# Substitutions in a minibinder against a phage head-tail adapter protein

A loop tyrosine, flanked in sequence by an aspartate and a leucine, was the most distinctive residue of the binding site on the target, a phage head-tail adapter protein from Hyphomicrobiales. The site also included several strands and an N-terminal stretch rich in hydrophobic residues.

Target sequence: MTARVFAPLPRILTRTFRETAPAVWLRHRDDGSTASDELVVRFHQATEEVDADGFVQQSGKPTAVCAKADALRLEPSRASGKAEAIFRNDGRDELIIDGRSYDVESCSHDGYGLLTLKLIG

Starting binder sequence: SPHFDVERIKRALQRVLERFGPEFDFFRPPIEESIEYAAERARSSAQLYQSVIIDLAELFREVDKQNPGLSAEARERLRELLNALLEALQEALQ

Here is the predicted structure of the unmutated complex.
Amino acid sequence: MTARVFAPLPRILTRTFRETAPAVWLRHRDDGSTASDELVVRFHQATEEVDADGFVQQSGKPTAVCAKADALRLEPSRASGKAEAIFRNDGRDELIIDGRSYDVESCSHDGYGLLTLKLIG
Amino acid sequence: SPHFDVERIKRALQRVLERFGPEFDFFRPPIEESIEYAAERARSSAQLYQSVIIDLAELFREVDKQNPGLSAEARERLRELLNALLEALQEALQ
Repeated sequence: MTARVFAPLPRILTRTFRETAPAVWLRHRDDGSTASDELVVRFHQATEEVDADGFVQQSGKPTAVCAKADALRLEPSRASGKAEAIFRNDGRDELIIDGRSYDVESCSHDGYGLLTLKLIG
Repeated sequence: SPHFDVERIKRALQRVLERFGPEFDFFRPPIEESIEYAAERARSSAQLYQSVIIDLAELFREVDKQNPGLSAEARERLRELLNALLEALQEALQ
């Protein structure tokens, strides 16, 4: 492997790292119990844009990023399924971030151990 | 907020980068920036660790994305490096 295989990453070097924050992951388990745990996330609010009429518009859904290993440490029973199912999209998984509750619309997984949650709230 | 020995943490991760080879030296500035940023804000070693691993995983994912011609061996090397950095970070925070 040569040094030239890894091109410079100008976009990453110019990004502002956003602060991670504790969220509360509220779970309704299949046995009827409820769990609530702190989960460190990187939260991205929906982007605001001003349209041609001057009104503020939301351009996307809020998202939260967390480590897959941290989610599985908190809920080990979900290690046996697909990573994309670690957070359920049926209202049984909620994230409370800055006092606001969000449901999970989808959970995506990458090869580097991150889960990206598209949120509804 | 807690005082973290930022320079000891940086040295621990630098030793990992040196072990893997000079072709990975370009990772050093963004890794150091992530540690510095997290250390200014984290309320605990656990929070620092979790913040940095999110940053590093995102960094490595972007490198993979920007280099679609990487061999399977090169991609495995990237994952090995990431895992070694995370292990060294965890040890440095104990």

The 94-residue binder engaged the target mainly through helix 3, which met that tyrosine, Y112, and formed salt bridges with target R42 and D110. Binder helix 2 lay against the N-terminal stretch. All structures and binding effects were computed rather than measured. Each mutant was made from, and compared with, the best design so far, termed the incumbent. Substituted positions always refer to the binder.

## Q to F at position 47

Predicted affinity increased greatly when Q was changed to F at position 47. On helix 3, the glutamine had only grazed target P22, whereas the phenylalanine rested against target A21, P22 and V40. These strand residues form a nonpolar patch, and covering it with a hydrophobic ring probably accounted for the gain. This mutant became the incumbent.

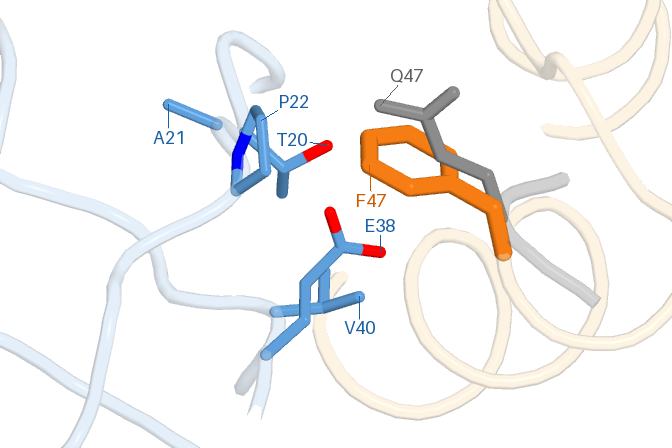
Q to F at position 47 is shown near target A21, P22 and V40, with the old side chain in gray, the new one in orange and target residues in blue. Dashes in these pictures mark polar contacts in a single prediction; a bond that most other predictions lack is treated as absent in the text.

## E to V at position 23, E to W at position 33 and F to W at position 47

Combining E to V at position 23, E to W at position 33 and F to W at position 47 sent computed binding sharply down. In the incumbent, the helix 2 residues E23 and E33 had contacted target A3 and brushed target R15, respectively, while binder F47 covered its nonpolar patch. The mutant could not be placed reliably on the target. Tryptophan may have been too bulky for the patch, but no substitution could be singled out, and none was kept.

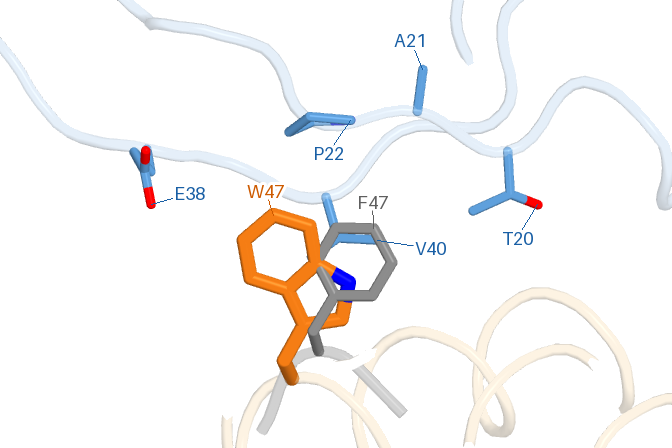
F to W at position 47, with target A21, P22 and V40.

## Q to R at position 66

Q to R at position 66 left predicted affinity about the same. The helix 3 glutamine had made glancing contact with target P8 and L9, and the arginine was equally loose against target L9 and I12. These nonpolar neighbors offered no partner for a positive charge, which may explain the indifference. The incumbent was retained.

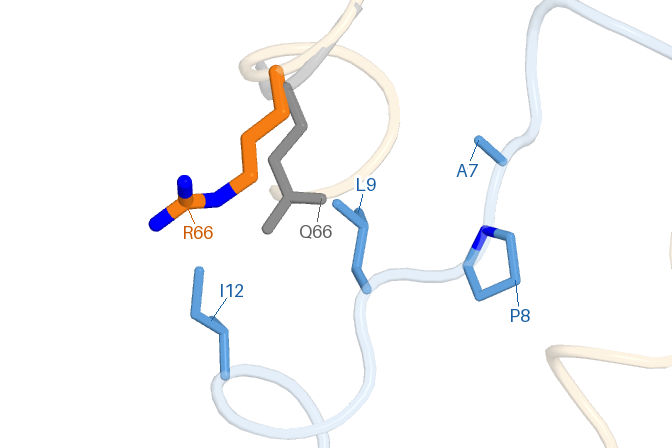
Q to R at position 66, with target P8, L9 and I12.

## E to V at position 58

Computed binding went down with E to V at position 58. The glutamate, in the middle of helix 3, had formed a salt bridge with target R42 and lain against target L114. The short, uncharged valine scarcely reached either, and the hydrogen bond from binder S51 to target T20 also disappeared. Loss of both charge and reach was the likely cause, and the glutamate stayed.

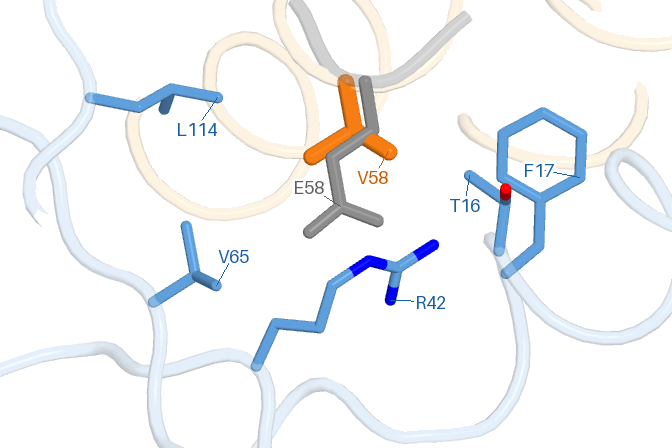
E to V at position 58, with target R42, V65 and L114.

## L to I at position 82

The mutant carrying L to I at position 82 showed essentially unchanged predicted affinity. From helix 4, the leucine had only skimmed target Y112, and the isoleucine made no persistent contact with the target. The position appeared too peripheral for a change in branching to matter, and the substitution was not adopted.

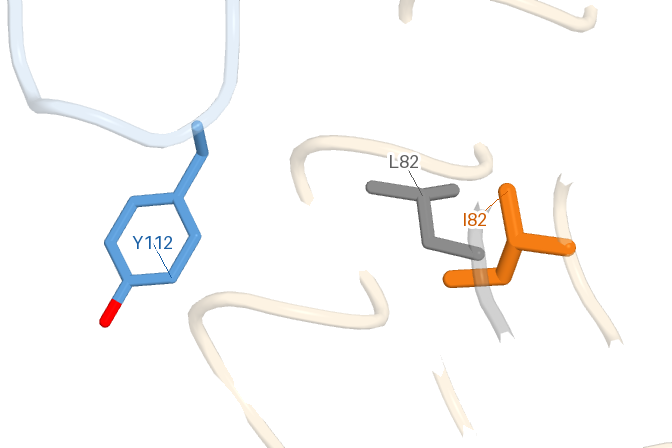
L to I at position 82, with target Y112.

## E to Y at position 58

E to Y at position 58 produced a large decrease in predicted affinity. The tyrosine kept contact with target R42 and L114 and also reached target V65, but it could not replace the salt bridge. Nearby, binder I54 lost contact with target V41 and R42. As with valine, the missing charge offered an explanation, here perhaps compounded by a ring that disturbed neighboring packing. The mutant was set aside.

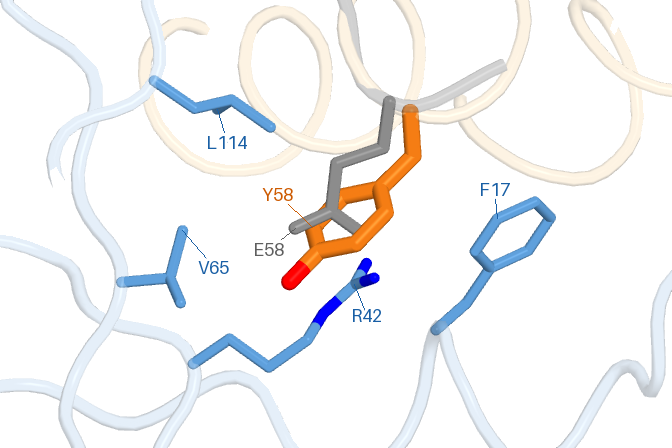
E to Y at position 58, with target R42, V65 and L114.

## Y to F at position 37, F to I at position 60 and N to Q at position 67

With Y to F at position 37, F to I at position 60 and N to Q at position 67, computed binding went far down. Binder residue 37, on helix 2, still met target R18 but no longer E19. On helix 3, isoleucine took the place of an aromatic ring against target Y112. Binder loop residue 67, previously in faint contact with target V5, F6 and A7, now brushed only V5. The binder also shifted as a whole, so the loss could not be traced to one substitution. All three were discarded.

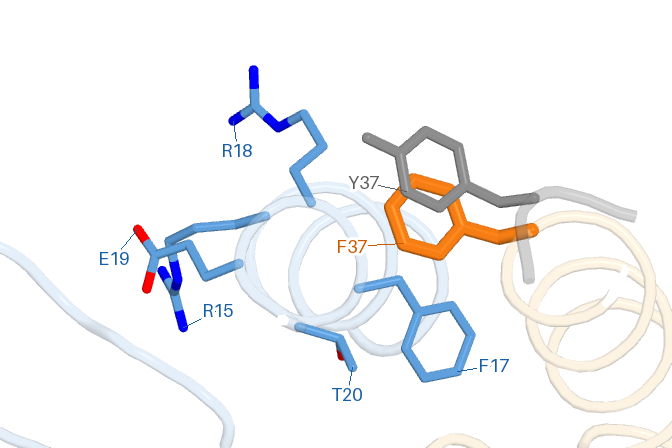
Y to F at position 37, with target F17, R18 and E19.

## S to F at position 51

Predicted affinity decreased with S to F at position 51. The helix 3 serine had formed a hydrogen bond with target T20, whereas the phenylalanine could only lean against it. Contacts gained elsewhere, with target L13 and I12, were accompanied by losses at target E19 and V41. A small hydroxyl group seemed better suited to the threonine than a large ring, and serine was kept.

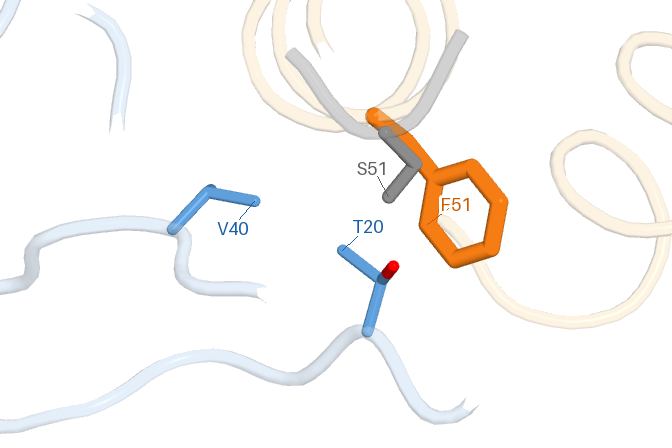
S to F at position 51, with target T20 and V40.

## V to I at position 63

V to I at position 63 brought computed binding down. The helix 3 valine had lightly touched target F6. The isoleucine settled against target I12 instead, and binder E62 gained contact there too. These contacts did not explain the decrease. The incumbent stood.

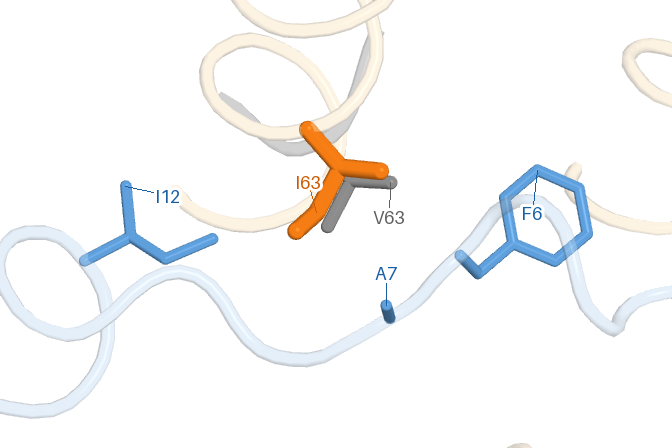
V to I at position 63, with target F6, A7 and I12.

## P to I at position 30, S to A at position 51 and D to E at position 55

Together, P to I at position 30, S to A at position 51 and D to E at position 55 decreased predicted affinity. On helix 2, the proline had lacked a stable target contact, and the isoleucine only just reached target F17. On helix 3, the alanine remained against target T20 without the hydrogen bond, while the glutamate lay against target F17 without the aspartate's salt bridge to target R42. Preserving a charge thus did not preserve its pairing. Either polar loss could have contributed, and the mutant was not carried forward.

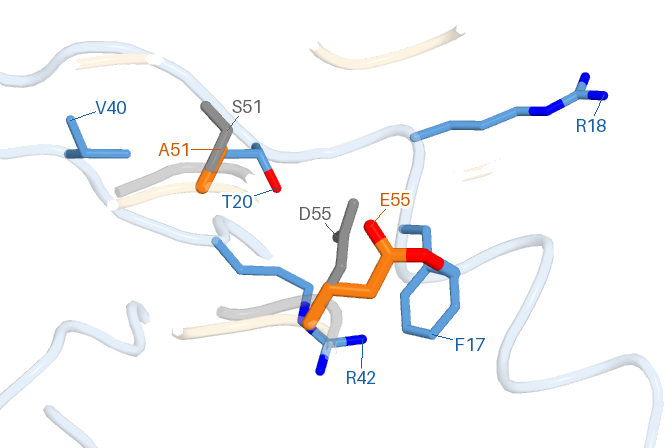
D to E at position 55 and S to A at position 51, with target F17, T20 and R42.

## F to S at position 47

Computed binding went down steeply with F to S at position 47. The serine made no lasting target contact, giving up the ring's coverage of target A21, P22 and V40. Binder I54 also lost target V41 and C66, and binder F26 lost target F6. The result supported the inference that F47 was a hydrophobic anchor for the binder, and it was retained.

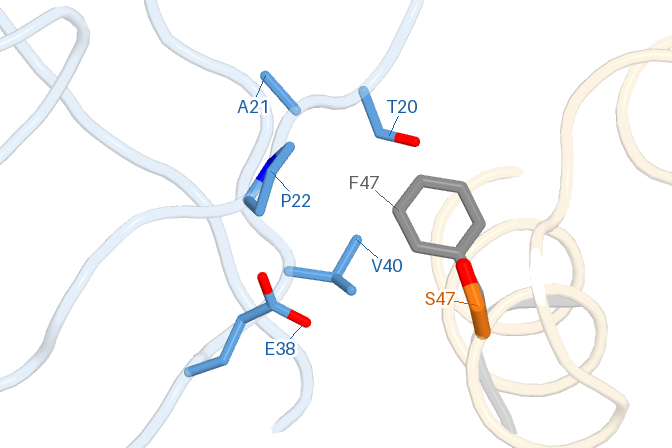
F to S at position 47, with target A21, P22 and V40.

## D to I at position 64

D to I at position 64 greatly decreased predicted affinity. The aspartate, late in helix 3, had sat against target Y112 and formed a hydrogen bond with it. An isoleucine side chain cannot accept such a bond, which suggested a cause, although the mutant's placement was too uncertain for its contacts to be read. The aspartate was kept.

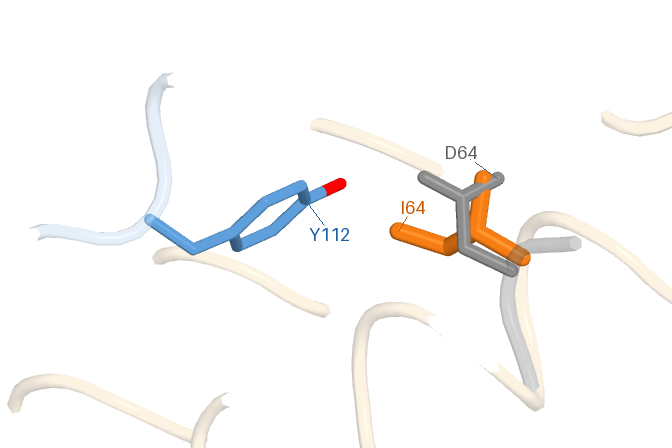
D to I at position 64, with target Y112.

## E to R at position 58, L to F at position 59 and D to V at position 64

A large decrease in predicted affinity followed E to R at position 58, L to F at position 59 and D to V at position 64. The original helix 3 residues had supplied, in order, a salt bridge to target R42, contact with target L9 and a hydrogen bond to target Y112. No dependable bound arrangement emerged for the mutant. Repulsion between the arginines and loss of the hydrogen bond were both plausible given the earlier single mutants, while the effect at position 59 remained unknown. None was adopted.

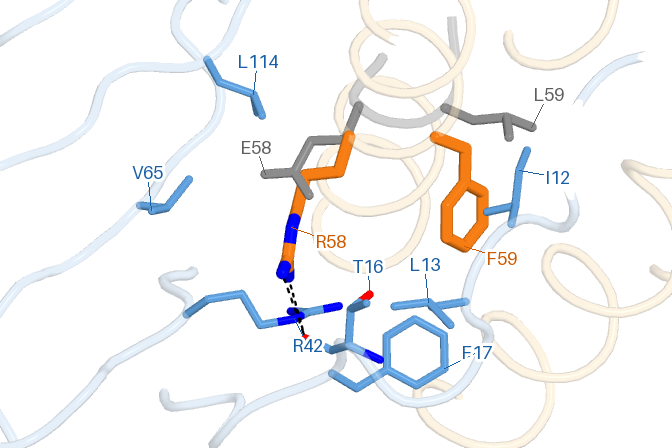
E to R at position 58 and L to F at position 59, with target F17, R42 and L114.

## A to I at position 57

Computed binding went up with A to I at position 57. The helix 3 alanine had already contacted target Y112 and L114, and the isoleucine extended this to target G113. Binder Q50 gained a hydrogen bond to the backbone of target V40 and binder I53 met target A67, although binder I54 lost target R42 and binder F60 lost target Y112. The larger aliphatic side chain probably filled spare room beside the glycine. This mutant became the incumbent.

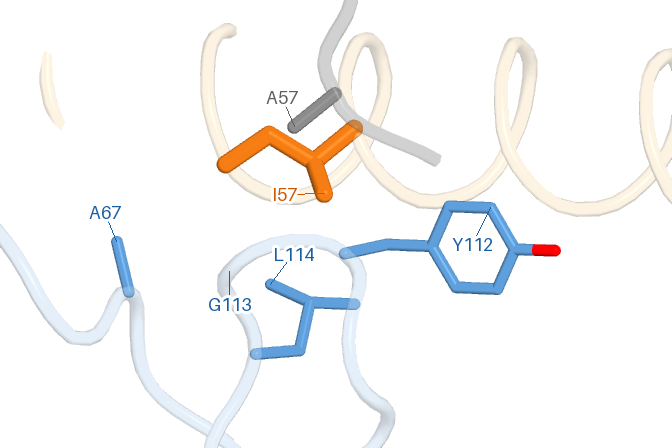
A to I at position 57, with target Y112, G113 and L114.

## Y to A at position 37, I to E at position 53 and R to K at position 61

Y to A at position 37, I to E at position 53 and R to K at position 61 jointly increased predicted affinity. The alanine gave up the tyrosine's contacts with target F17, R18 and E19, including a hydrogen bond to the R18 backbone. The glutamate kept contact with target A67 but brought a like charge near target D70, and the lysine preserved the salt bridge to target D110 and the contact with target Y112.

These local changes did not readily explain the increase. Elsewhere, however, salt bridges formed between binder R41 and target E19 and between binder E62 and target R15, and these may have outweighed the losses. No substitution could be credited alone, and all three passed into the new incumbent.

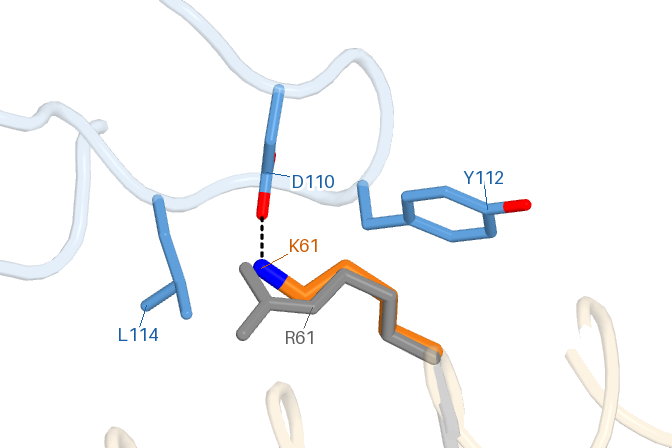
R to K at position 61, with target D110, Y112 and L114.

## E to Q at position 62

Computed binding held roughly steady with E to Q at position 62. The helix 3 glutamate's salt bridge to target R15 gave way to marginal contact with target I12 and L13. That bridge may have contributed little, or new contacts from binder I54 to target L114 and from binder V63 to target F6 may have compensated. The incumbent was retained.

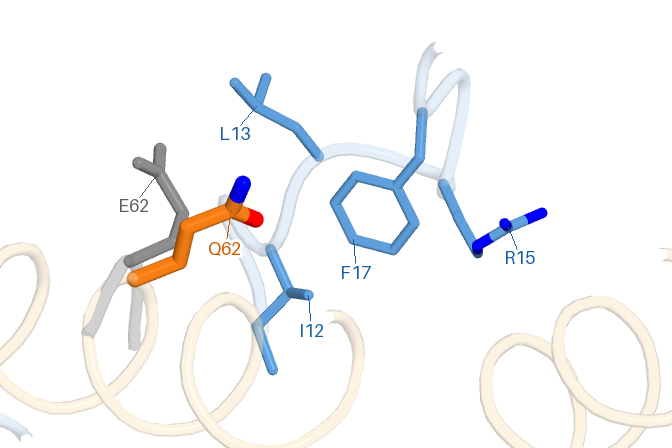
E to Q at position 62, with target I12, L13 and R15.

## Final design and preferences of the target

The best design carried Y to A at position 37, Q to F at position 47, I to E at position 53, A to I at position 57 and R to K at position 61. Its predicted affinity was far above that of the starting design, and its interface was modelled with confidence.

Final binder sequence: SPHFDVERIKRALQRVLERFGPEFDFFRPPIEESIEAAAERARSSAFLYQSVEIDLIELFKEVDKQNPGLSAEARERLRELLNALLEALQEALQ

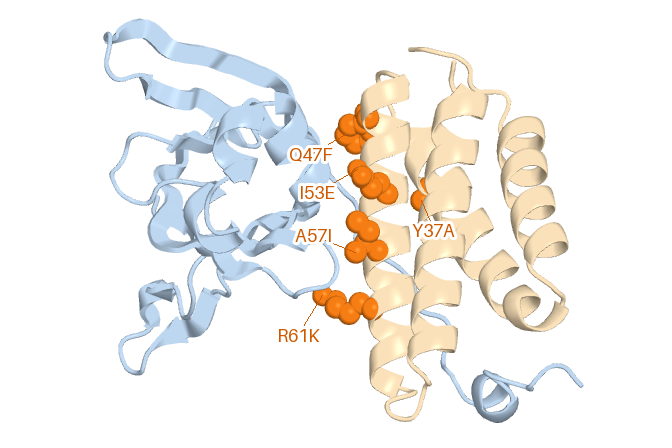
The whole final complex, with the target in pale blue, the binder in pale orange and side chains that differ from the start as orange spheres.

The predictions favored an interface carried by binder helix 3, with hydrophobic side chains at two sites: phenylalanine at position 47 over target A21, P22 and V40, and isoleucine at position 57 against target Y112, G113 and L114. Around these, they favored serine at position 51 for target T20, aspartate at position 64 for target Y112, and acidic residues near target R42. Glutamate was preferred at position 58, although in the final model it lay against target F17 and L114 while binder D55 supplied the R42 salt bridge. Both arginine and lysine at position 61 paired with target D110, but binder A37, E53 and K61 were supported only as a set.

The substitutions tried at positions 62, 66 and 82 made little difference. The predictions argued against a polar side chain such as serine or glutamine at position 47, against enlarging valine to isoleucine at position 63, and against trading the polar groups at positions 51, 58 and 64 for aliphatic or aromatic side chains.